Mutations in an antibody Fv modelled against a Pseudoalteromonas DUF600 protein

A phenylalanine contacted by both antibody chains marked the site on the target, a DUF600 domain-containing protein from Pseudoalteromonas, whose sequence here may be a single domain. The structures and binding effects described were all computed, and however plausible they seem, none was measured.

Target: MNMYTTIDAIPQQLGQYLYQYIDQAWFEAELILEQTETTYDCWAYYFPMEAPLEQIDISVSDDIAALFKLLYDHGINSQPEQWQRVIFNIKPSGQFSINFEKDNDDDVDA

Starting Fv: VH: EVKLLESGPGLVAPSESLSITCTISGFKLSRSVLSWIRQPPGKGLEWLGVIRLRSGTYFNSLFKSRLSITRDNSKSQVFLEMDSLQTDDTAMYYCAKLGLRGTISYWGQGTSVTVSS VL: EIVMTQSPKFMSTSIGDRVNITCKATQNVGDYLTWYQQKPGQSPQALIFLSSYTVTGVPARFTGSGSGTDFTLTINNVKSEDLADYFCLQSFSYMQTFGSGTKLEIK

Predicted complex (target, then binder):
Amino acid sequence: MNMYTTIDAIPQQLGQYLYQYIDQAWFEAELILEQTETTYDCWAYYFPMEAPLEQIDISVSDDIAALFKLLYDHGINSQPEQWQRVIFNIKPSGQFSINFEKDNDDDVDA
Amino acid sequence: EVKLLESGPGLVAPSESLSITCTISGFKLSRSVLSWIRQPPGKGLEWLGVIRLRSGTYFNSLFKSRLSITRDNSKSQVFLEMDSLQTDDTAMYYCAKLGLRGTISYWGQGTSVTVSS
Amino acid sequence: EIVMTQSPKFMSTSIGDRVNITCKATQNVGDYLTWYQQKPGQSPQALIFLSSYTVTGVPARFTGSGSGTDFTLTINNVKSEDLADYFCLQSFSYMQTFGSGTKLEIK
Repeated sequence: MNMYTTIDAIPQQLGQYLYQYIDQAWFEAELILEQTETTYDCWAYYFPMEAPLEQIDISVSDDIAALFKLLYDHGINSQPEQWQRVIFNIKPSGQFSINFEKDNDDDVDA
Repeated sequence: EVKLLESGPGLVAPSESLSITCTISGFKLSRSVLSWIRQPPGKGLEWLGVIRLRSGTYFNSLFKSRLSITRDNSKSQVFLEMDSLQTDDTAMYYCAKLGLRGTISYWGQGTSVTVSS
Repeated sequence: EIVMTQSPKFMSTSIGDRVNITCKATQNVGDYLTWYQQKPGQSPQALIFLSSYTVTGVPARFTGSGSGTDFTLTINNVKSEDLADYFCLQSFSYMQTFGSGTKLEIK
């Protein structure tokens, strides 16, 4: 029997994953997926309340990266633009946002 | 330890071009957002532009026609190019690392540029 | 473009005084407001971020308040080392803007 991952359930799974690595008071955490021509990169970090200018890395498992990739692919199919990345932002309250970004067209030579 | 170090020409003749290199250490440039800011002598801070992840750039509209910001992730360097300098482009030029909510978390020490004949 | 109107431009004060510096934004910037201190000959350093949170290591006499369009930096019990320029920065838009600055002098 195949297990199905619904798109609506992904944000909660991403948030739960990030929470397990945060062992102190914190402001925000982010998980980023960057799409390249042939593959993608995925990384995460948070900002601790004790040192809010510092960015502390969170290791991203292959399973979480694949989940986030599913969310990304769904988003670009729903709004067909040439997006380059998606950013999952979450706060201690559980409030989150998901934002798709693309590079500026006038930066084509980079 | 996060560090940013600007290196520029010091003195530039009017109508010439400026090139400043920001060399970073203590973080991955490819996963970071950096800004350029300048400060004319005795004046306030002017935001010039930002280079986001990979190569996305946005510029202050007042300088957009003269500015280019690029990066070389393998060298951990970001470059500011500015064309057609005039004497009022004399300033301290800073590179800076953005963090939480776009806050400028770390500033370089700055490099002084004087535009004079 | 979001304009940040900072006041006063110049303030002369005495050790032990309480100082208020204000920034007003032309648009709602939420809490995307940072206060910087720049001592003579130095790069700016963050004092307060997210309008009201103190950066680690900054003395408790520095506090920030406000949200939306009106923001205040308060320096309680001013000390001689507080001689500096002070700036706000909005980071709500990716085109960020600084306040014009406040020069604080100690009598």

Residues were numbered sequentially along each chain, not by an antibody scheme, with HC and LC denoting the heavy and light chains. At the start, target F27 lay against HC L100 and LC F49, L50 and Y53, while HC arginines paired with target E28, E34, D41 and E101. Each trial was made on the running best and compared with it.

In trial 1, HC L53M and R101K were predicted to impair binding. The lysine in CDR-H3 kept the arginine's salt bridge to target E28 and its closeness to the like-charged target K91. In CDR-H2, the methionine packed on target W43, whereas leucine had packed on target R85. That shift may have been the cost, but neither mutation was tested alone.

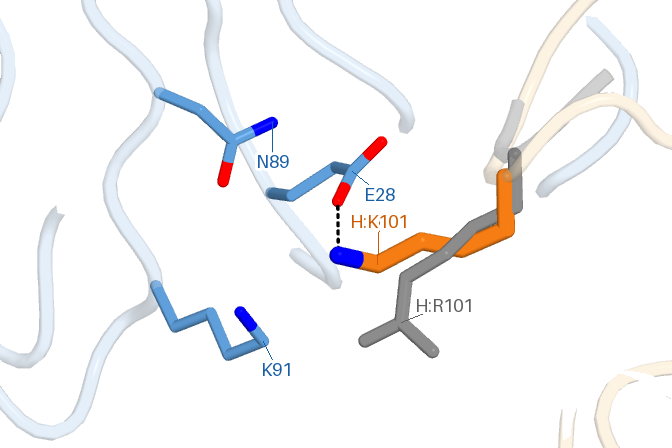
HC R101K near target E28, N89 and K91, with the old side chain gray, the new one orange and target residues blue. In every panel, a dashed line is a polar contact in that particular model; a bond that most other predictions lack is treated as absent in the text.

Trial 2 combined HC S55H, L100E and Y106E, and predicted affinity fell sharply. No reliable pose emerged. HC S55 and Y106 had only grazed the target, but HC L100 had packed on target F27, E28 and F47. A carboxylate would probably be ill suited between aromatic rings and another acid.

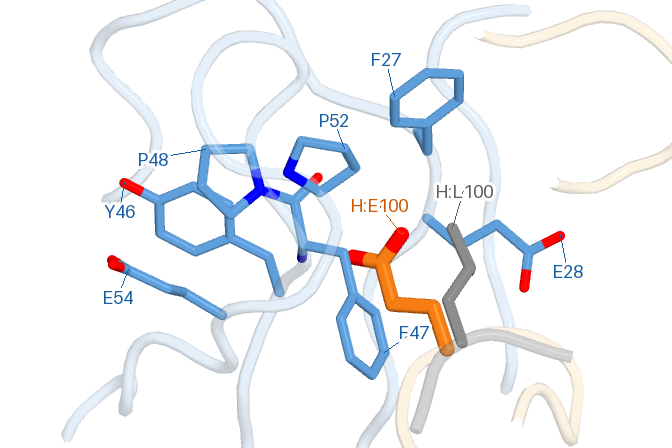
HC L100E, overlaid on the earlier pose, near target F27, E28 and F47.

With HC K28N in trial 3, predicted affinity was essentially unchanged, and the mutation was not kept. Neither residue at this CDR-H1 position made a lasting target contact. Elsewhere, HC Y58 came to rest on target V108, without evident benefit.

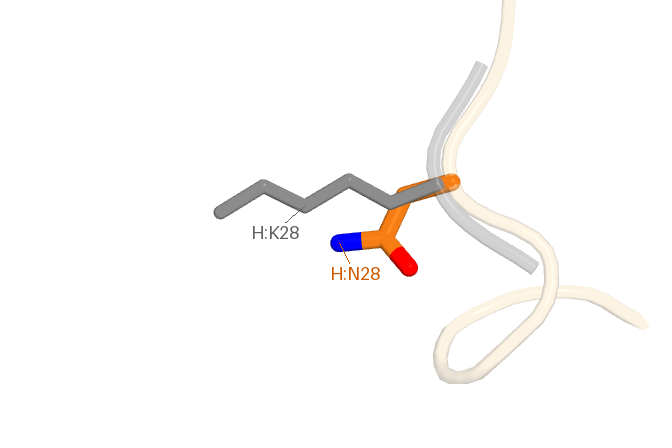
HC K28N, with no target residue near enough to be drawn.

HC R54F and S105R with LC F49V, in trial 4, were predicted to impair binding severely. The complex could not be modelled with confidence. The mutations removed a salt bridge to target E34, put a long cation where serine had met target L53, and shrank a framework side chain covering target F27 and P52. Any of these could have contributed.

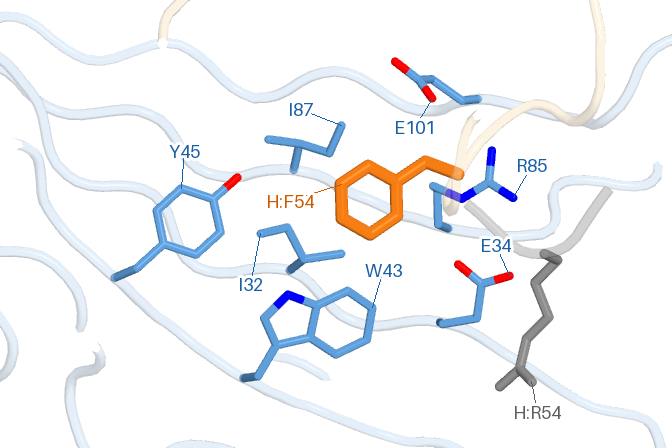
HC R54F, overlaid on the earlier pose, near target E34, W43 and R85.

Trial 5 introduced HC Y58M and R101N with LC T56D, and predicted affinity fell steeply. The pose became uncertain. Asparagine could not replace the salt bridge from HC R101 to target E28. In CDR-L2, threonine had hydrogen-bonded to the backbone of target E50, where aspartate might have met repulsion. HC Y58 had no stable contact to lose.

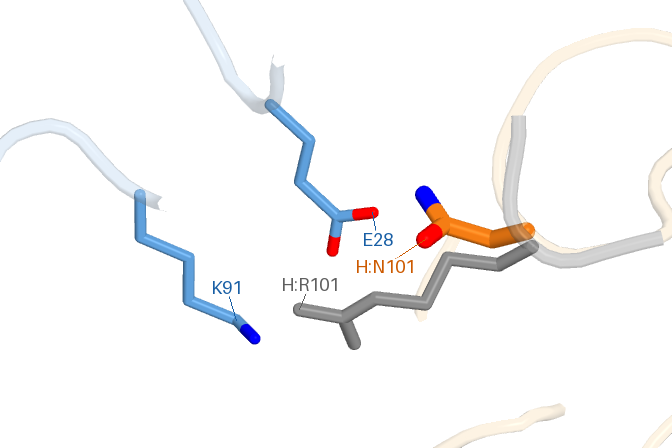
HC R101N, overlaid on the earlier pose, near target E28 and K91.

For HC R31S and Y106W in trial 6, predicted affinity fell. The serine still packed on target W43 and made a backbone hydrogen bond to target Q55, but the arginine's salt bridge to target D41 was gone. New hydrogen bonds, from the tryptophan to the backbone of target L53 and from HC K97 to target Q55, apparently did not compensate.

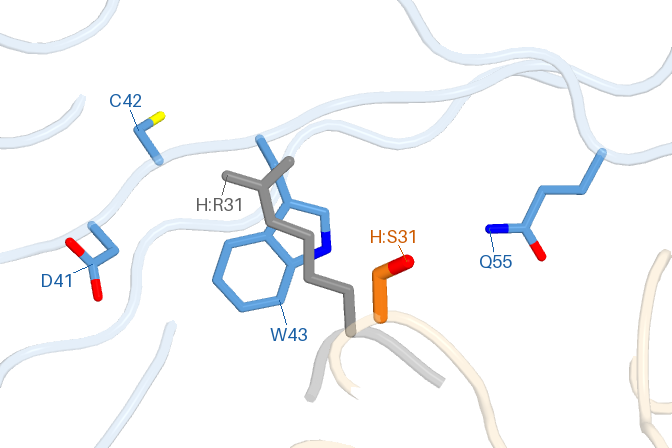
HC R31S near target D41, W43 and Q55.

The pair HC L100F and R101Y, in trial 7, was predicted to impair binding greatly. No dependable pose was found. Adjacent rings may have been too bulky for the space by target F27 and F47, and tyrosine could not form the salt bridge to target E28.

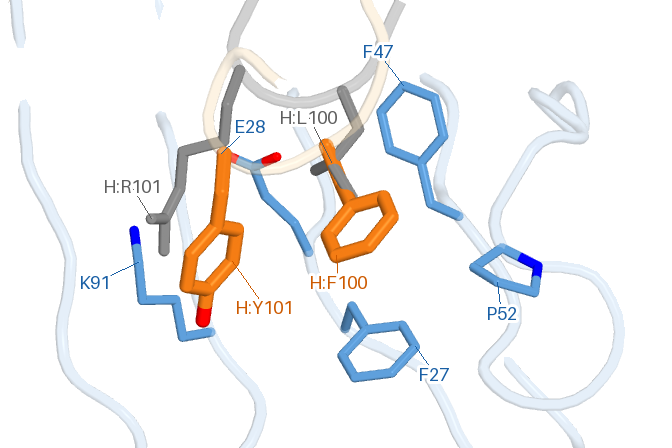
HC L100F and R101Y near target F27, E28, F47 and K91.

In trial 8, HC S55G and L100P were predicted to impair binding. Glycine lost the serine's marginal contact with target D103. Proline still packed on target F27 and F47 but no longer on E28, suggesting that it filled the site less well than leucine or constrained CDR-H3.

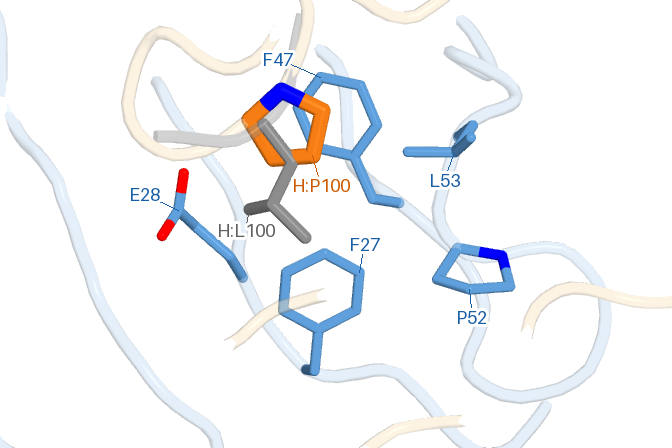
HC L100P near target F27, E28 and F47.

HC Y58H, in trial 9, left predicted affinity about level and was set aside. The histidine packed on target D106, where tyrosine had made no persistent contact. Touching this acidic tail seemed to add little by itself.

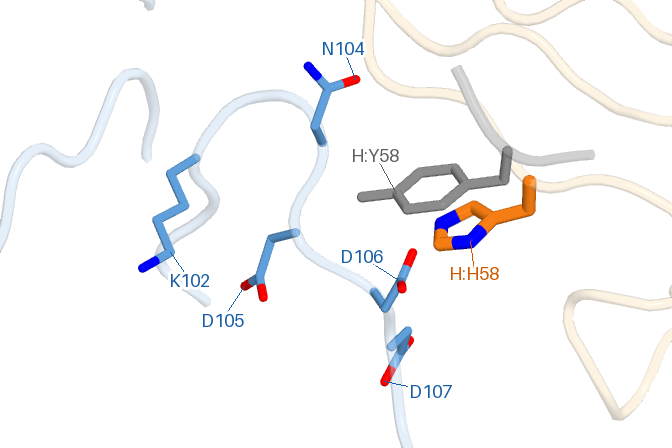
HC Y58H near target D105, D106 and D107.

Trial 10 paired HC S55R with LC F49M, and predicted affinity rose. Where serine had only brushed target D103, arginine packed against it and formed a salt bridge. The flexible methionine kept target P52 and exchanged F27 for L53. LC Y53 gained packing on target P52 and a hydrogen bond to the backbone of target M49, and HC K97 bonded to target Q55. Either mutation could have helped, and both entered the running best.

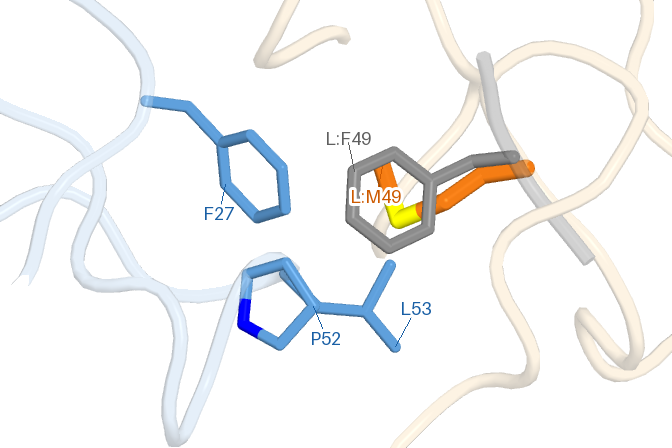
LC F49M near target F27, P52 and L53.

HC S105T and LC Y53R, in trial 11, were predicted to impair binding. Threonine packed on target L53 as serine had. The arginine retained target F27 but lost the tyrosine's contacts with target P52 and the M49 backbone, and HC R101 stopped packing on target E28. A hydroxyl-bearing ring probably suited that surface better.

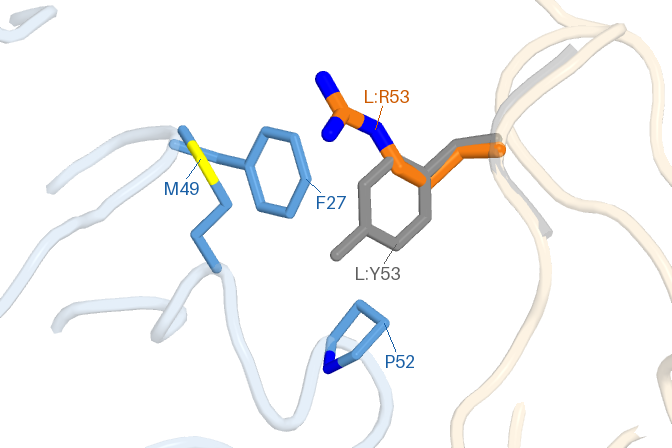
LC Y53R near target F27, M49 and P52.

In trial 12, HC K28N and Y58H with LC S93N were predicted to improve binding, and all were carried forward. The histidine packed on and hydrogen-bonded to target D105, whereas tyrosine had only skimmed target D107. The other positions made no lasting contact before or after. Since each HC mutation had been neutral alone on the starting design, the gain may have depended on the new background, the combination or LC S93N.

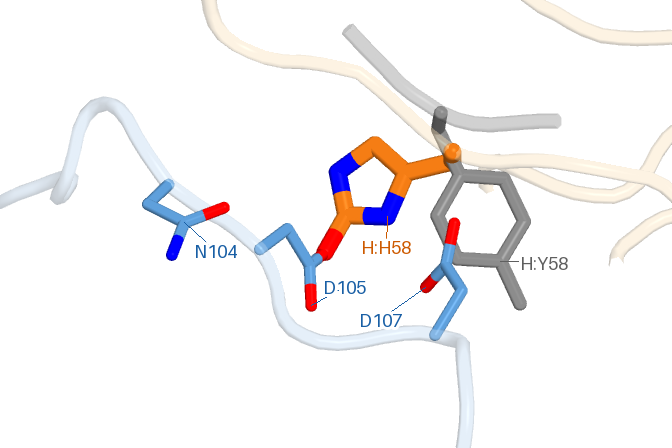
HC Y58H near target N104, D105 and D107.

With HC L100P and S105D in trial 13, predicted affinity fell heavily. The model gave no trustworthy pose. Proline had been tolerated better in trial 8, on an earlier background, so a charge placed against the hydrophobic target L53 plausibly added to the damage.

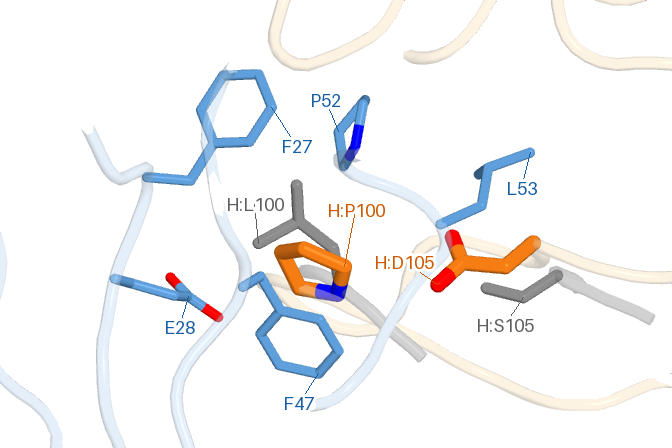
HC L100P and S105D near target F27, F47 and L53.

HC R54G, in trial 14, was predicted to improve binding greatly and joined the running best. The arginine's packing and salt bridge with target E34 disappeared, and glycine made only glancing contact with target E34, R85 and D103. HC R52, however, gained hydrogen bonds to the backbone of target K102 and D103, despite now lying near the like-charged target R85. HC H58 lost its packing on target D105, as did HC Y106 on target L53. Glycine's small size and backbone freedom may have let CDR-H2 settle into a fit worth more than the salt bridge.

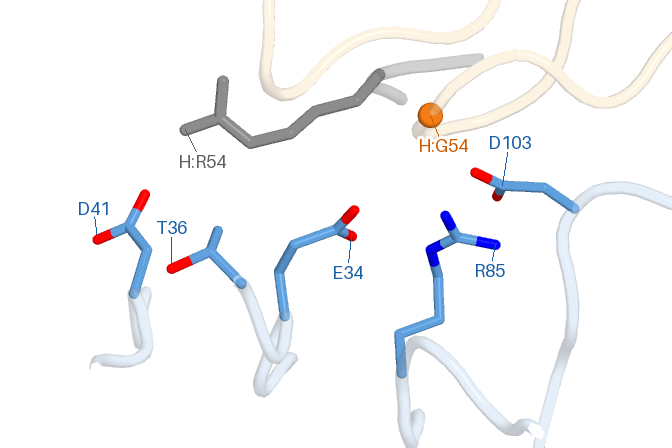
HC R54G near target E34, R85 and D103.

Trial 15 tested HC R101G with LC T56V; predicted affinity held roughly steady, and neither was retained. Glycine replaced the salt bridge to target E28 with a backbone hydrogen bond and removed the charge near target K91. Valine packed on target E50 instead of bonding to its backbone. At target L53, HC Y106 gained contact as HC S105 and LC A46 lost it. These changes may have offset one another.

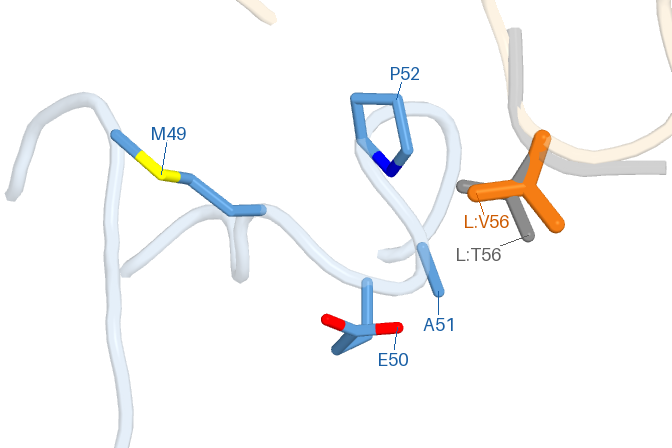
LC T56V near target M49, E50 and P52.

For HC G56Y and S105M with LC L50I, in trial 16, predicted affinity fell. Tyrosine packed on target E101, where glycine had just touched D103. Methionine reached target F47 as well as L53, and isoleucine stayed on target F27. HC R55 and R101 gained backbone-mediated hydrogen bonds, but HC R52 lost those to target K102 and D103. The added bulk in CDR-H2 may have displaced it.

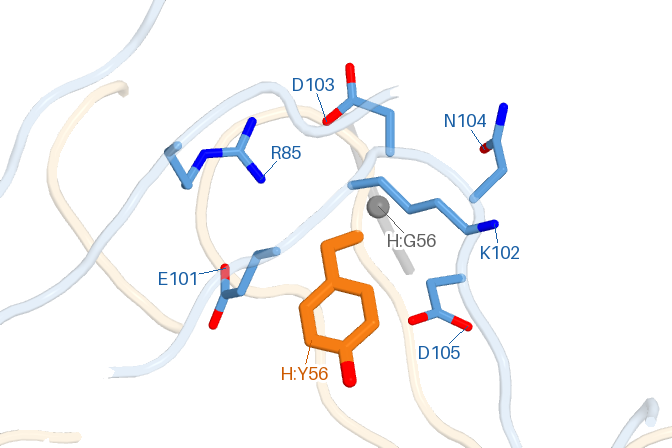
HC G56Y near target E101, K102 and D103.

In trial 17, HC R52N and G54D were predicted to impair binding severely. Asparagine lost the arginine's salt bridge to target E101 and its bonds to the K102 and D103 backbone, while aspartate sat close to the like-charged target E34 and D103. Hydrogen bonds from the HC L53 backbone to target R85 and from LC Y94 to target E101 also vanished. Lost attraction and new repulsion probably acted together.

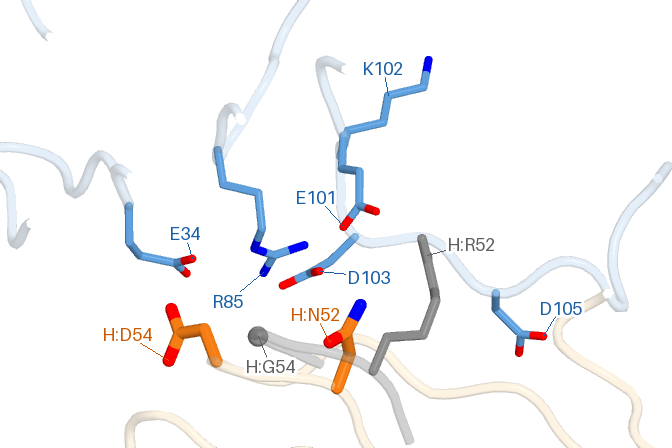
HC R52N and G54D near target E34, E101, K102 and D103.

The best design overall came from trial 14 and carried HC K28N, R54G, S55R and Y58H with LC F49M and S93N. Its interface was modelled with confidence, and its predicted affinity was far above that of the start.

Final Fv: VH: EVKLLESGPGLVAPSESLSITCTISGFNLSRSVLSWIRQPPGKGLEWLGVIRLGRGTHFNSLFKSRLSITRDNSKSQVFLEMDSLQTDDTAMYYCAKLGLRGTISYWGQGTSVTVSS VL: EIVMTQSPKFMSTSIGDRVNITCKATQNVGDYLTWYQQKPGQSPQALIMLSSYTVTGVPARFTGSGSGTDFTLTINNVKSEDLADYFCLQSFNYMQTFGSGTKLEIK

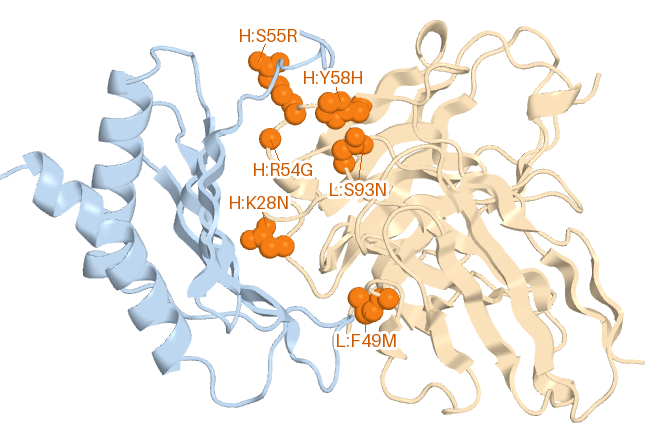
The final complex, with the target pale blue, the binder pale orange and side chains that differ from the start as orange spheres.

The predictions favored uncharged, closely fitting side chains over target F27, F47, P52 and L53: leucine at HC 100, serine at HC 105, and methionine, leucine and tyrosine at LC 49, 50 and 53. Across the acidic part of the site, they favored arginine at HC 31, 52 and 55, facing target D41, E101 and D103, with HC L53 resting on target W43 and R85. The clearest single preference was for glycine over arginine at HC 54, and the salt bridge from HC R101 to target E28 also appeared replaceable in one combination. Although inferred mostly from combined mutations, the changes to avoid were charges against the hydrophobic patch, proline or an aromatic ring at HC 100, an acid at HC 54, and bulk at HC 56 that could pull HC R52 off the target backbone.